Scientist: What is the target, and where does the binder sit on it?

Colleague: It is a helix-turn-helix transcriptional regulator from Desulfovibrionaceae. The binder, a nanobody, is modelled against a surface of helices and loops. All structures and effects on binding here are computed, so they are presumably sensible estimates, but none is a measurement.

Scientist: The target sequence is: MDTKTERLVKQNRPHSCKPSLEASAFADPHLILLNEKQAAAFLGLTDRTLQQRRYYSQPPAYIKLPGSNAVRYRLSELIAFVEAGEVPLE

The starting nanobody, numbered sequentially along its chain, is: QVQLQESGGGLVQPGSSLRLSCAASGFTSIFAIMAWVRQAPGKGPEWVSSILLHGGITWYATSVKGRFSISRDNPSKTLYLQMNSLRPEDSAVYYCARRDLSRRRPQGAYRGQGTQVTVSS

This is the structural model for those sequences.
């Protein structure tokens, strides 16, 4: 899966590296699909753990490709899954 | 303060190799994509390669796949682009870029000033 130019530019406190013009060809996380092995590696889990979570219908959300047993995970869903699990430090 | 600085460019002959480096500092997000983007004179920017810092997953533009390799040294926080079998059409200013992917604390995206690569006989 190749990237798509992402609109960027924020009014930040640039240091010496100002955000420049048009060089924003980052992968869009909504369009990046990871296979099971890649998703497990991203989460620091095993393939087996992801398989079990799917069997029990637990997050993270996944895509089952039509006409196939292939499973994919959107990178954006994996990031959301990790962030939903953050424990506040109070 | 956020900073990206590229280095390692130069003038080389076709078929040569170069390794570009990008020193990154001042970032606090643990989820990011880093990328190399290049721009030749009179042309728009062209994406070259990306790496997902967490998990080490990589992507390449079709024009460089098999010849270029992106990597990161986690202790030094340095991003690399190994460029083999260089061609004249690879001549460009190469930029290192980073986009933070956190949805709770987005920090945006940044790029450095670039390093010139010139491939000519």
């Amino acid at each position: 899966m190749d990237t798509k130019t992402e609109r960027l530019v924020k009014q930040n406190r640039p240091h010496s590296c100002k955000p420049s013009l048009e060089a924003s060809a980052f992968a869009d996380p909504h369009l990046i699909l990871l296979n099971e092995k890649q998703a497990a590696a991203f989460l620091g889990l095993t393939d087996r753990t992801l398989q079990q979570r799917r069997y029990y219908s637990q997050p993270p959300a996944y895509i089952k490709l039509p006409g196939s047993n292939a499973v994919r995970y959107r990178l954006s869903e994996l990031i959301a899954f990790v962030e939903a699990g953050e424990v506040p430090l109070e | 303060q956020v900073q990206l600085q590229e280095s390692g460019g130069g003038l080389v002959q076709p078929g040569s190799s170069l390794r570009l480096s990008c020193a990154a500092s001042g970032f606090t997000s643990i989820f990011a994509i880093m990328a190399w983007v290049r721009q030749a004179p009179g042309k728009g920017p062209e994406w070259v390669s990306s790496i997902l810092l967490h998990g080490g997953i990589t992507w390449y533009a079709t024009s460089v796949k098999g010849r270029f390799s992106i990597s990161r040294d986690n202790p030094s926080k340095t991003l690399y682009l190994q460029m083999n079998s260089l061609r004249p059409e690879d001549s460009a200013v190469y930029y290192c870029a980073r986009r933070d992917l956190s949805r709770r604390r987005p920090q945006g995206a940044y790029r450095g000033q670039g390093t010139q690569v010139t491939v000519s006989s």

How do H54R and P106K alter the way it recognises the target?

Colleague: Predicted recognition improves, and this mutant becomes the running best. Like the histidine, Arg54 in CDR2 lies against target Phe42 and hydrogen bonds to its backbone. Position 106 in CDR3 has no lasting contact either way. The pose shifts and binder Leu101 gains target Pro29, which may help, but neither mutation can be credited alone.

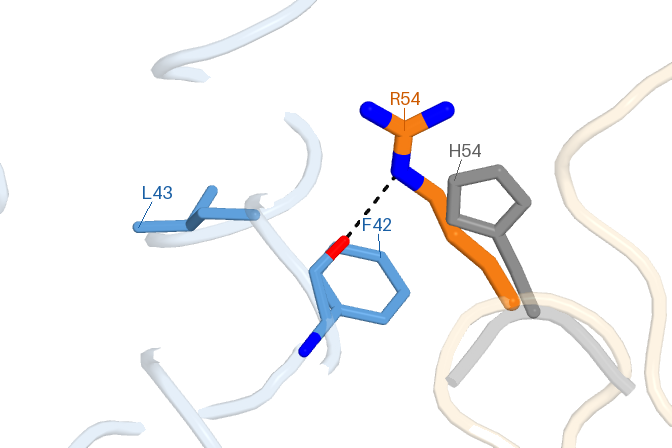
H54R beside target Phe42 and Leu43, with the old side chain gray, the new one orange and target residues blue. Dashes in these pictures mark polar contacts in a single prediction; the discussion ignores those that don't recur across predictions.

Scientist: Is it a worse binder than the running best after R54G and R104F?

Colleague: Yes, it is predicted to bind worse. Gly54 gives up both interactions with target Phe42. In CDR3, Phe104 still rests on target Glu83 but loses the arginine's hydrogen bond to that residue's backbone. The pose moves, and either loss could matter.

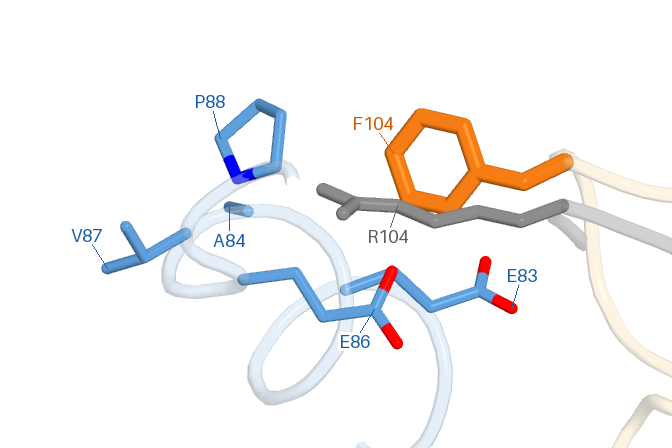
R104F near target Glu83, Ala84 and Glu86.

Scientist: Would R104Y with K106W make binding worse or better?

Colleague: Worse, by prediction. The binder shifts, and Tyr104 keeps none of the arginine's hold on target Glu83. Trp106, like the lysine, finds no steady partner, so the new rings apparently offer nothing in return.

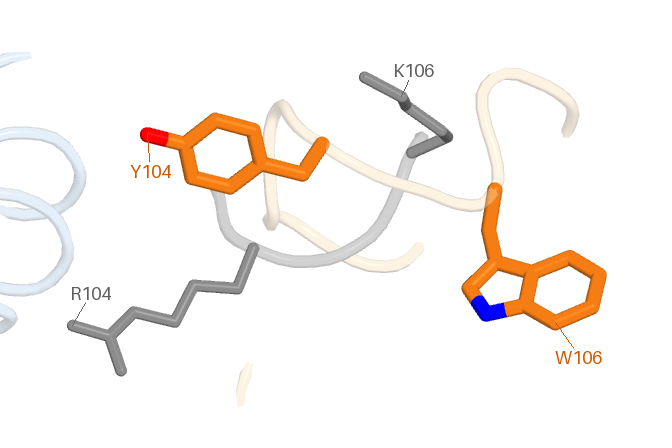
R104Y and K106W, with the old binder overlaid on the new pose.

Scientist: Do F31I and W59F damage binding?

Colleague: They don't; predicted binding improves greatly, and both are carried forward. In CDR1, Phe31 touches target Phe42, Ile79, Val82 and Glu83, whereas Ile31 keeps only Ile79 and Glu83. In CDR2, Phe59 retains target Ile32 and adds Leu34. As the pose adjusts, binder Val37 reaches target Ala25, binder Arg54 reaches Val82, and binder Leu52 trades Phe42 for Leu34. A smaller side chain may let its neighbours settle better, though the two mutations aren't separated.

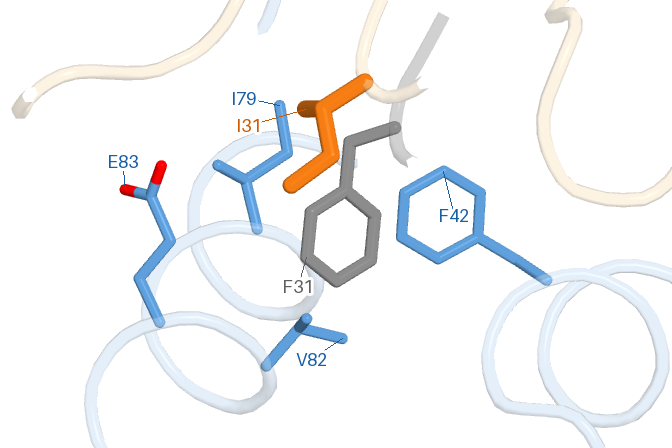
F31I among target Phe42, Ile79, Val82 and Glu83.

Scientist: How do R54L and G55N look for binding?

Colleague: Very poor; computed binding deteriorates sharply, with no reliable placement of the nanobody. Leucine's side chain cannot hydrogen bond to the backbone of target Phe42. Binder Gly55 only grazes target Ala41 and Phe42, and asparagine might crowd that spot or strain the loop, but that is conjecture.

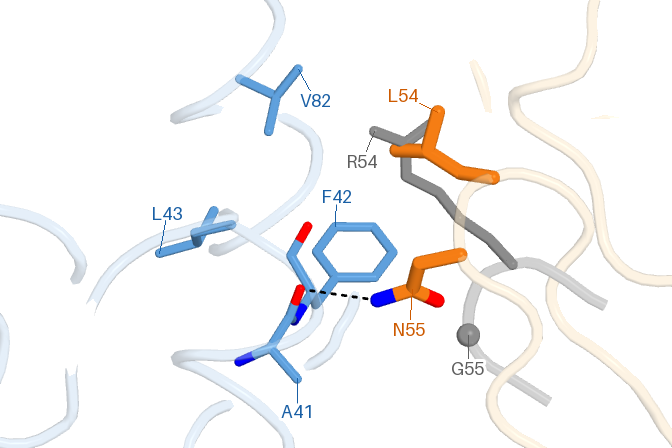
R54L and G55N near target Ala41, Phe42 and Val82.

Scientist: Is the mutant with F59W and R103Y stronger or weaker than the running best?

Colleague: Stronger in the prediction, so it takes over. In CDR3, Tyr103 keeps the backbone hydrogen bond to target Glu83 and adds packing against His30, Ser76, Ile79 and Ala80, a patch that seems to suit a flat ring. Trp59, the starting residue again, covers target Ile32 and Leu34 as phenylalanine does. Binder Arg104 gains a backbone hydrogen bond to target Glu83, and binder Arg105 a salt bridge to it. Binder Leu52 returns from target Leu34 to Phe42, which binder Ile57 leaves. The tyrosine is a plausible contributor, but isn't tested alone.

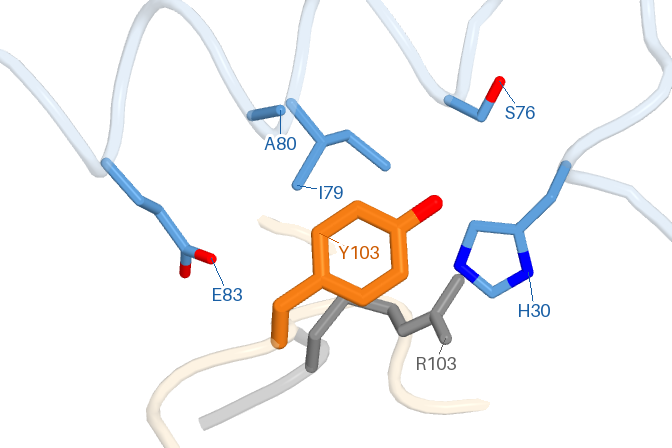
R103Y with target His30, Ser76, Ile79, Ala80 and Glu83.

Scientist: What do I31V and I33P do to recognition?

Colleague: Predicted recognition worsens greatly, leaving no trustworthy pose. In the running best, Ile31 meets target Ile79 and Glu83, and Ile33 meets target Phe26 and Pro29. Valine has less reach, while proline removes a backbone hydrogen bond donor and may distort CDR1.

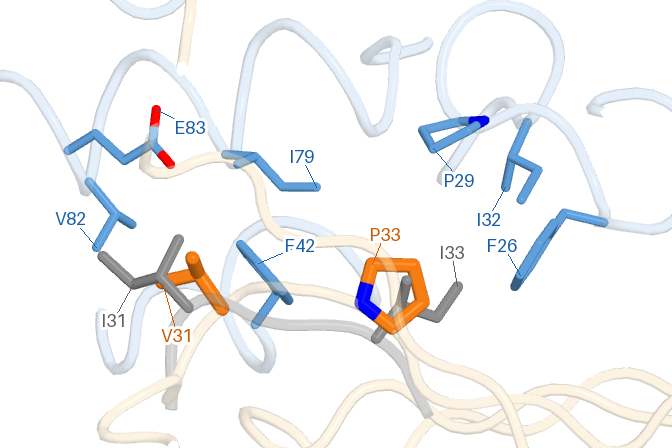
I31V and I33P with target Phe26, Pro29, Ile79 and Glu83.

Scientist: Is the binder worse after I33Y and W59I?

Colleague: Yes, it is expected to bind far worse. Tyr33 stays on target Phe26 and even hydrogen bonds to the backbone of Ala27, but Ile59 loses target Ile32 and Leu34. The pose shifts, separating binder Pro45 from target Leu21 and breaking binder Arg105's salt bridge with Glu83. The new hydrogen bond apparently cannot repay those losses.

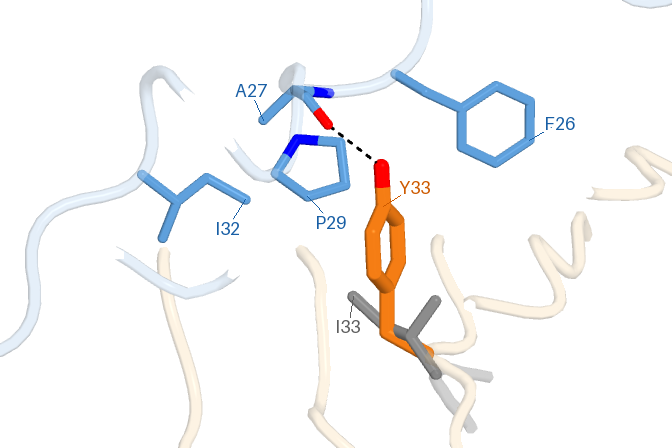
I33Y beside target Phe26, Ala27 and Pro29.

Scientist: Would I33A and A97S make it better or worse?

Colleague: Much worse, in the model, with no dependable pose. Binder Ile33 and Ala97, in CDR1 and CDR3, both touch target Phe26. Shrinking one and making the other polar probably spoils the hydrophobic seat for that ring.

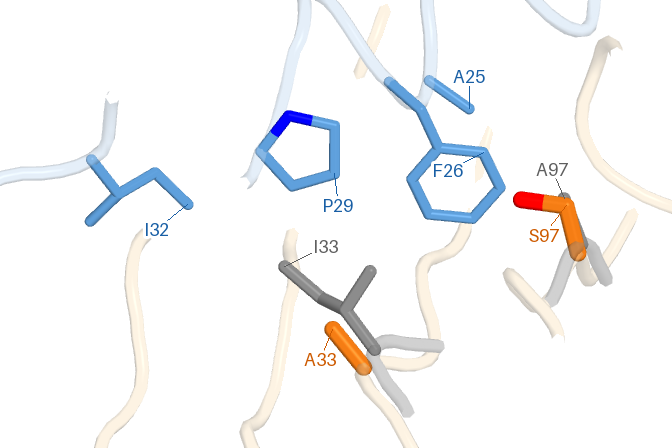
I33A and A97S overlaid on the earlier pose, near target Ala25, Phe26 and Pro29.

Scientist: Do R99K and R105Q harm binding?

Colleague: They don't; predicted binding is about the same, and the running best stays. In CDR3, Lys99 keeps target Phe26 but loses Pro29. Gln105 gives up the salt bridges to target Glu83 and Glu86, and binder Arg104 loses its backbone hydrogen bond. Those interactions seem dispensable here, perhaps because water competes for such polar groups.

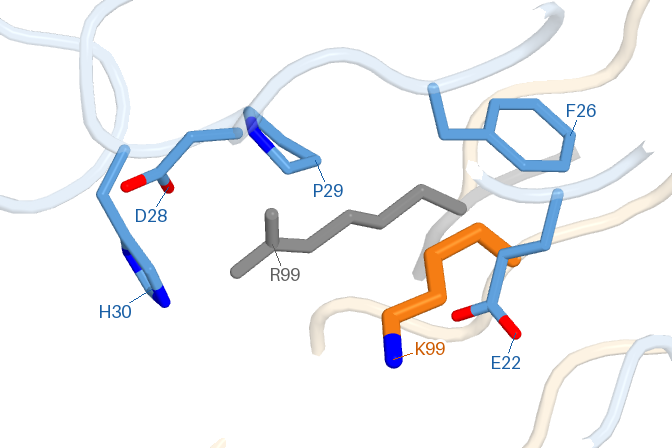
R99K near target Phe26, Asp28 and Pro29.

Scientist: How does L52Y with R105Y look?

Colleague: Very poor; modelled binding falls steeply, and the placement is uncertain. Leu52 in CDR2 normally fits against target Phe42 and Leu75, where tyrosine may be too bulky. Tyr105 cannot form salt bridges, but the previous mutant tolerates their loss, so suspicion leans toward position 52 without clearing the other ring.

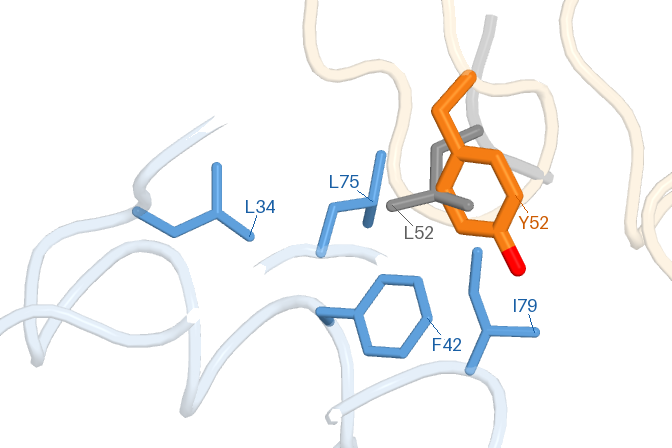
L52Y among target Leu34, Phe42, Leu75 and Ile79.

Scientist: Which describes the mutant with I33H and A35L, stronger or weaker?

Colleague: Weaker, as predicted. Both CDR1 positions still touch target Phe26, but His33 loses target Pro29. In the shifted pose, binder Arg99 gains a hydrogen bond to the Phe26 backbone, while binder Ala97 loses Phe26 and binder Pro45 loses Leu21. The larger Leu35 may keep the target's ring from seating as deeply.

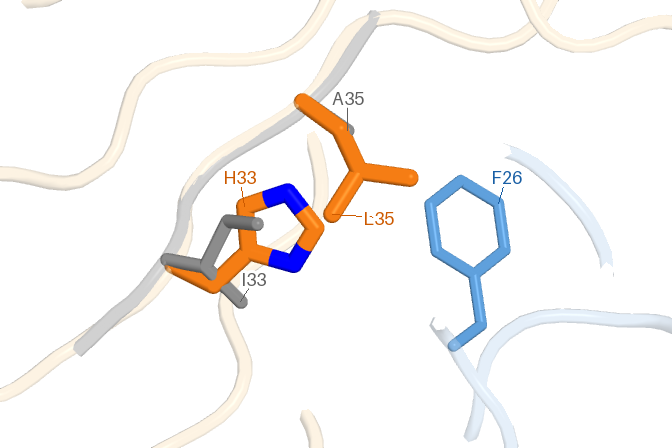
I33H and A35L around target Phe26, with the old binder overlaid on the new pose.

Scientist: How do W59M and R98Y change recognition?

Colleague: It is predicted to worsen. Met59 merely brushes target Ile32, where tryptophan covers both Ile32 and Leu34. Binder Arg98 has only a glancing contact with target Phe26, and Tyr98 has no steady one. Binder Leu52 and Ile57 pick up target Leu34 and Phe42 respectively, while binder Arg105 loses its bridge to Glu83. The missing broad ring at 59 is a likely cost.

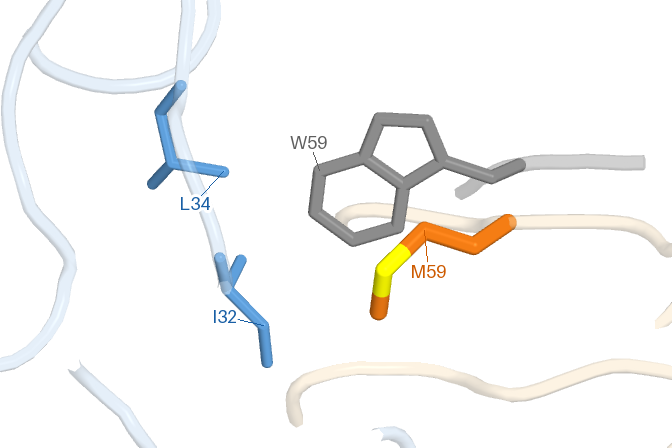
W59M beside target Ile32 and Leu34.

Scientist: Is binding worse than the running best's after R54I and R105S?

Colleague: Yes, far worse by prediction. Ile54 still touches target Phe42, but loses the hydrogen bond to its backbone and the contact with Val82. Ser105 loses the salt bridges. As the pose moves, binder Tyr103 gains a hydrogen bond to the backbone of target Ser76, and binder Arg104 meets Glu86 but loses its bond to Glu83. Since Gln105 is tolerated earlier, position 54 is the likelier cause.

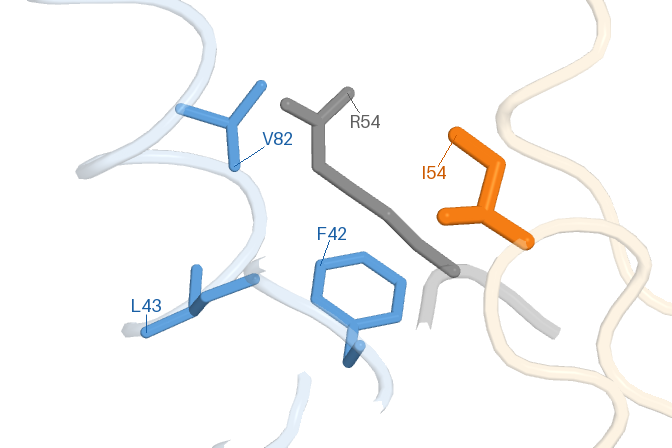
R54I near target Phe42, Leu43 and Val82.

Scientist: Would L52N and Y103W help or hurt?

Colleague: They are expected to hurt badly, and no convincing pose emerges. Asparagine puts a polar amide where binder Leu52 meets the hydrophobic target Phe42 and Leu75. Tryptophan may overfill binder Tyr103's place beside target His30 and Ile79. Either could be responsible.

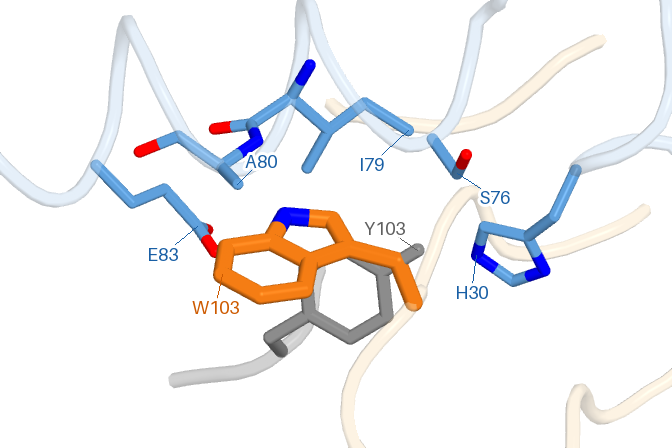
Y103W overlaid on the earlier pose, with target His30, Ser76, Ile79 and Ala80.

Scientist: Does M34F with R104H damage binding?

Colleague: It does; predicted binding suffers. His104 keeps the arginine's contacts with target Glu83 and adds a hydrogen bond to Glu86. In CDR1, Met34 scarcely reaches target Phe26, and Phe34 makes no lasting contact. The pose shifts and binder Pro45 leaves target Leu21, but the contacts don't clearly explain the result.

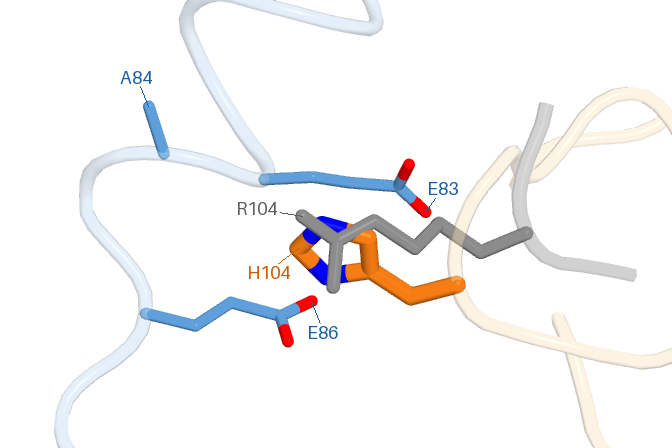
R104H beside target Glu83, Ala84 and Glu86.

Scientist: What is the outlook for I57L and R99N?

Colleague: Poor; computed binding declines. Leu57 in CDR2 keeps target Leu34 and Gln38, while Asn99 keeps target Phe26 but loses Pro29. Lys99 loses that contact too without an overall penalty, so the accompanying shift may matter more. Binder Trp59 slips off target Leu34 and binder Arg105 loses its Glu83 bridge, although binder Tyr103 gains a bond to the Ser76 backbone.

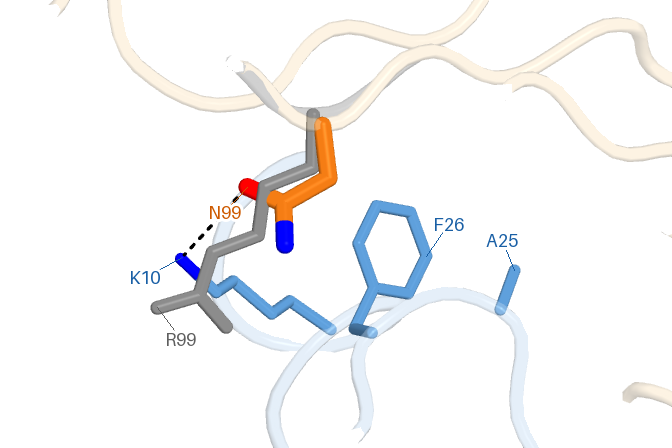
R99N near target Lys10, Ala25 and Phe26, with the old binder overlaid on the new pose.

Scientist: Do A97W and R98V give a stronger binder or a weaker one?

Colleague: A weaker one, the model suggests. Trp97 retains target Phe26 and reaches Asn12, while Val98 has no stable contact. The binder moves: its Ile33 loses target Phe26, its Pro45 loses Leu21 and its Tyr103 loses Ser76, though its Arg104 gains Glu86. A large ring in place of alanine may wedge the surfaces apart.

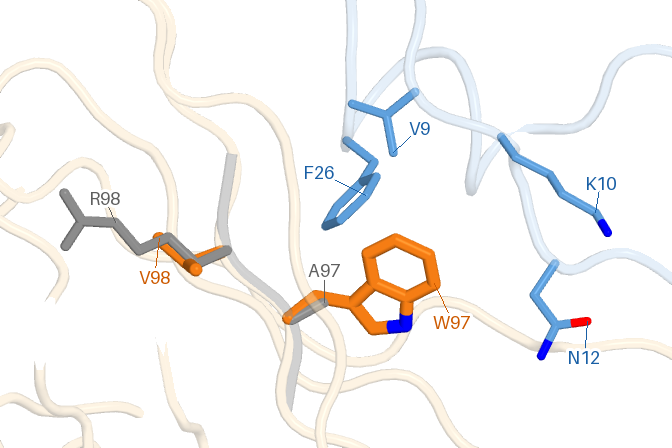
A97W and R98V near target Asn12 and Phe26, with the old binder overlaid on the new pose.

Scientist: Which design is best overall?

Colleague: The one reached with F59W and R103Y. It differs from the start by F31I, H54R, R103Y and P106K, and is predicted to bind far better, with a confidently modelled interface. Its sequence is: QVQLQESGGGLVQPGSSLRLSCAASGFTSIIAIMAWVRQAPGKGPEWVSSILLRGGITWYATSVKGRFSISRDNPSKTLYLQMNSLRPEDSAVYYCARRDLSYRRKQGAYRGQGTQVTVSS

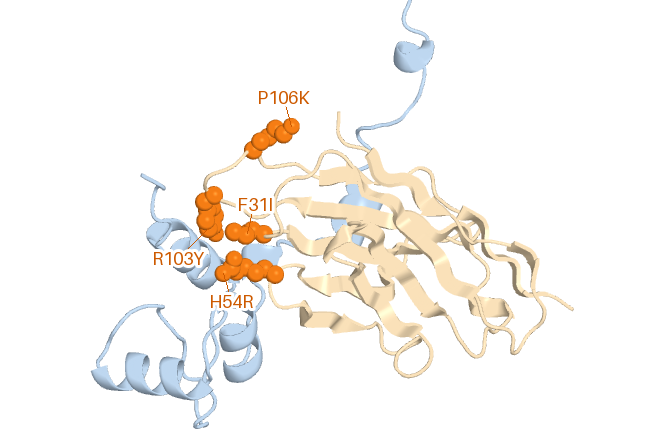
The whole final complex, with the target pale blue, the binder pale orange and side chains that differ from the start as orange spheres.

Scientist: So what does this target want from a binder?

Colleague: The mutations come in pairs, so preferences at single positions are inferences. Around target Phe26, the predictions favor a hydrophobic seat made of binder Ile33 and the small Ala35 and Ala97, with a long arginine or lysine at 99. Around target Phe42, they favor binder Leu52 for nonpolar packing and Arg54 for packing plus a hydrogen bond to the target backbone. Target Ile32 and Leu34 suit an aromatic residue at binder position 59, either tryptophan or phenylalanine.

Along the target helix bearing Ile79 and Glu83, the predictions favor binder Ile31, Tyr103 and Arg104, while the salt bridges from 105 appear optional. They disfavor extra bulk at 35 or 97, a polar or oversized side chain at 52, a nonaromatic one at 59, and any residue at 54 whose side chain cannot donate a hydrogen bond.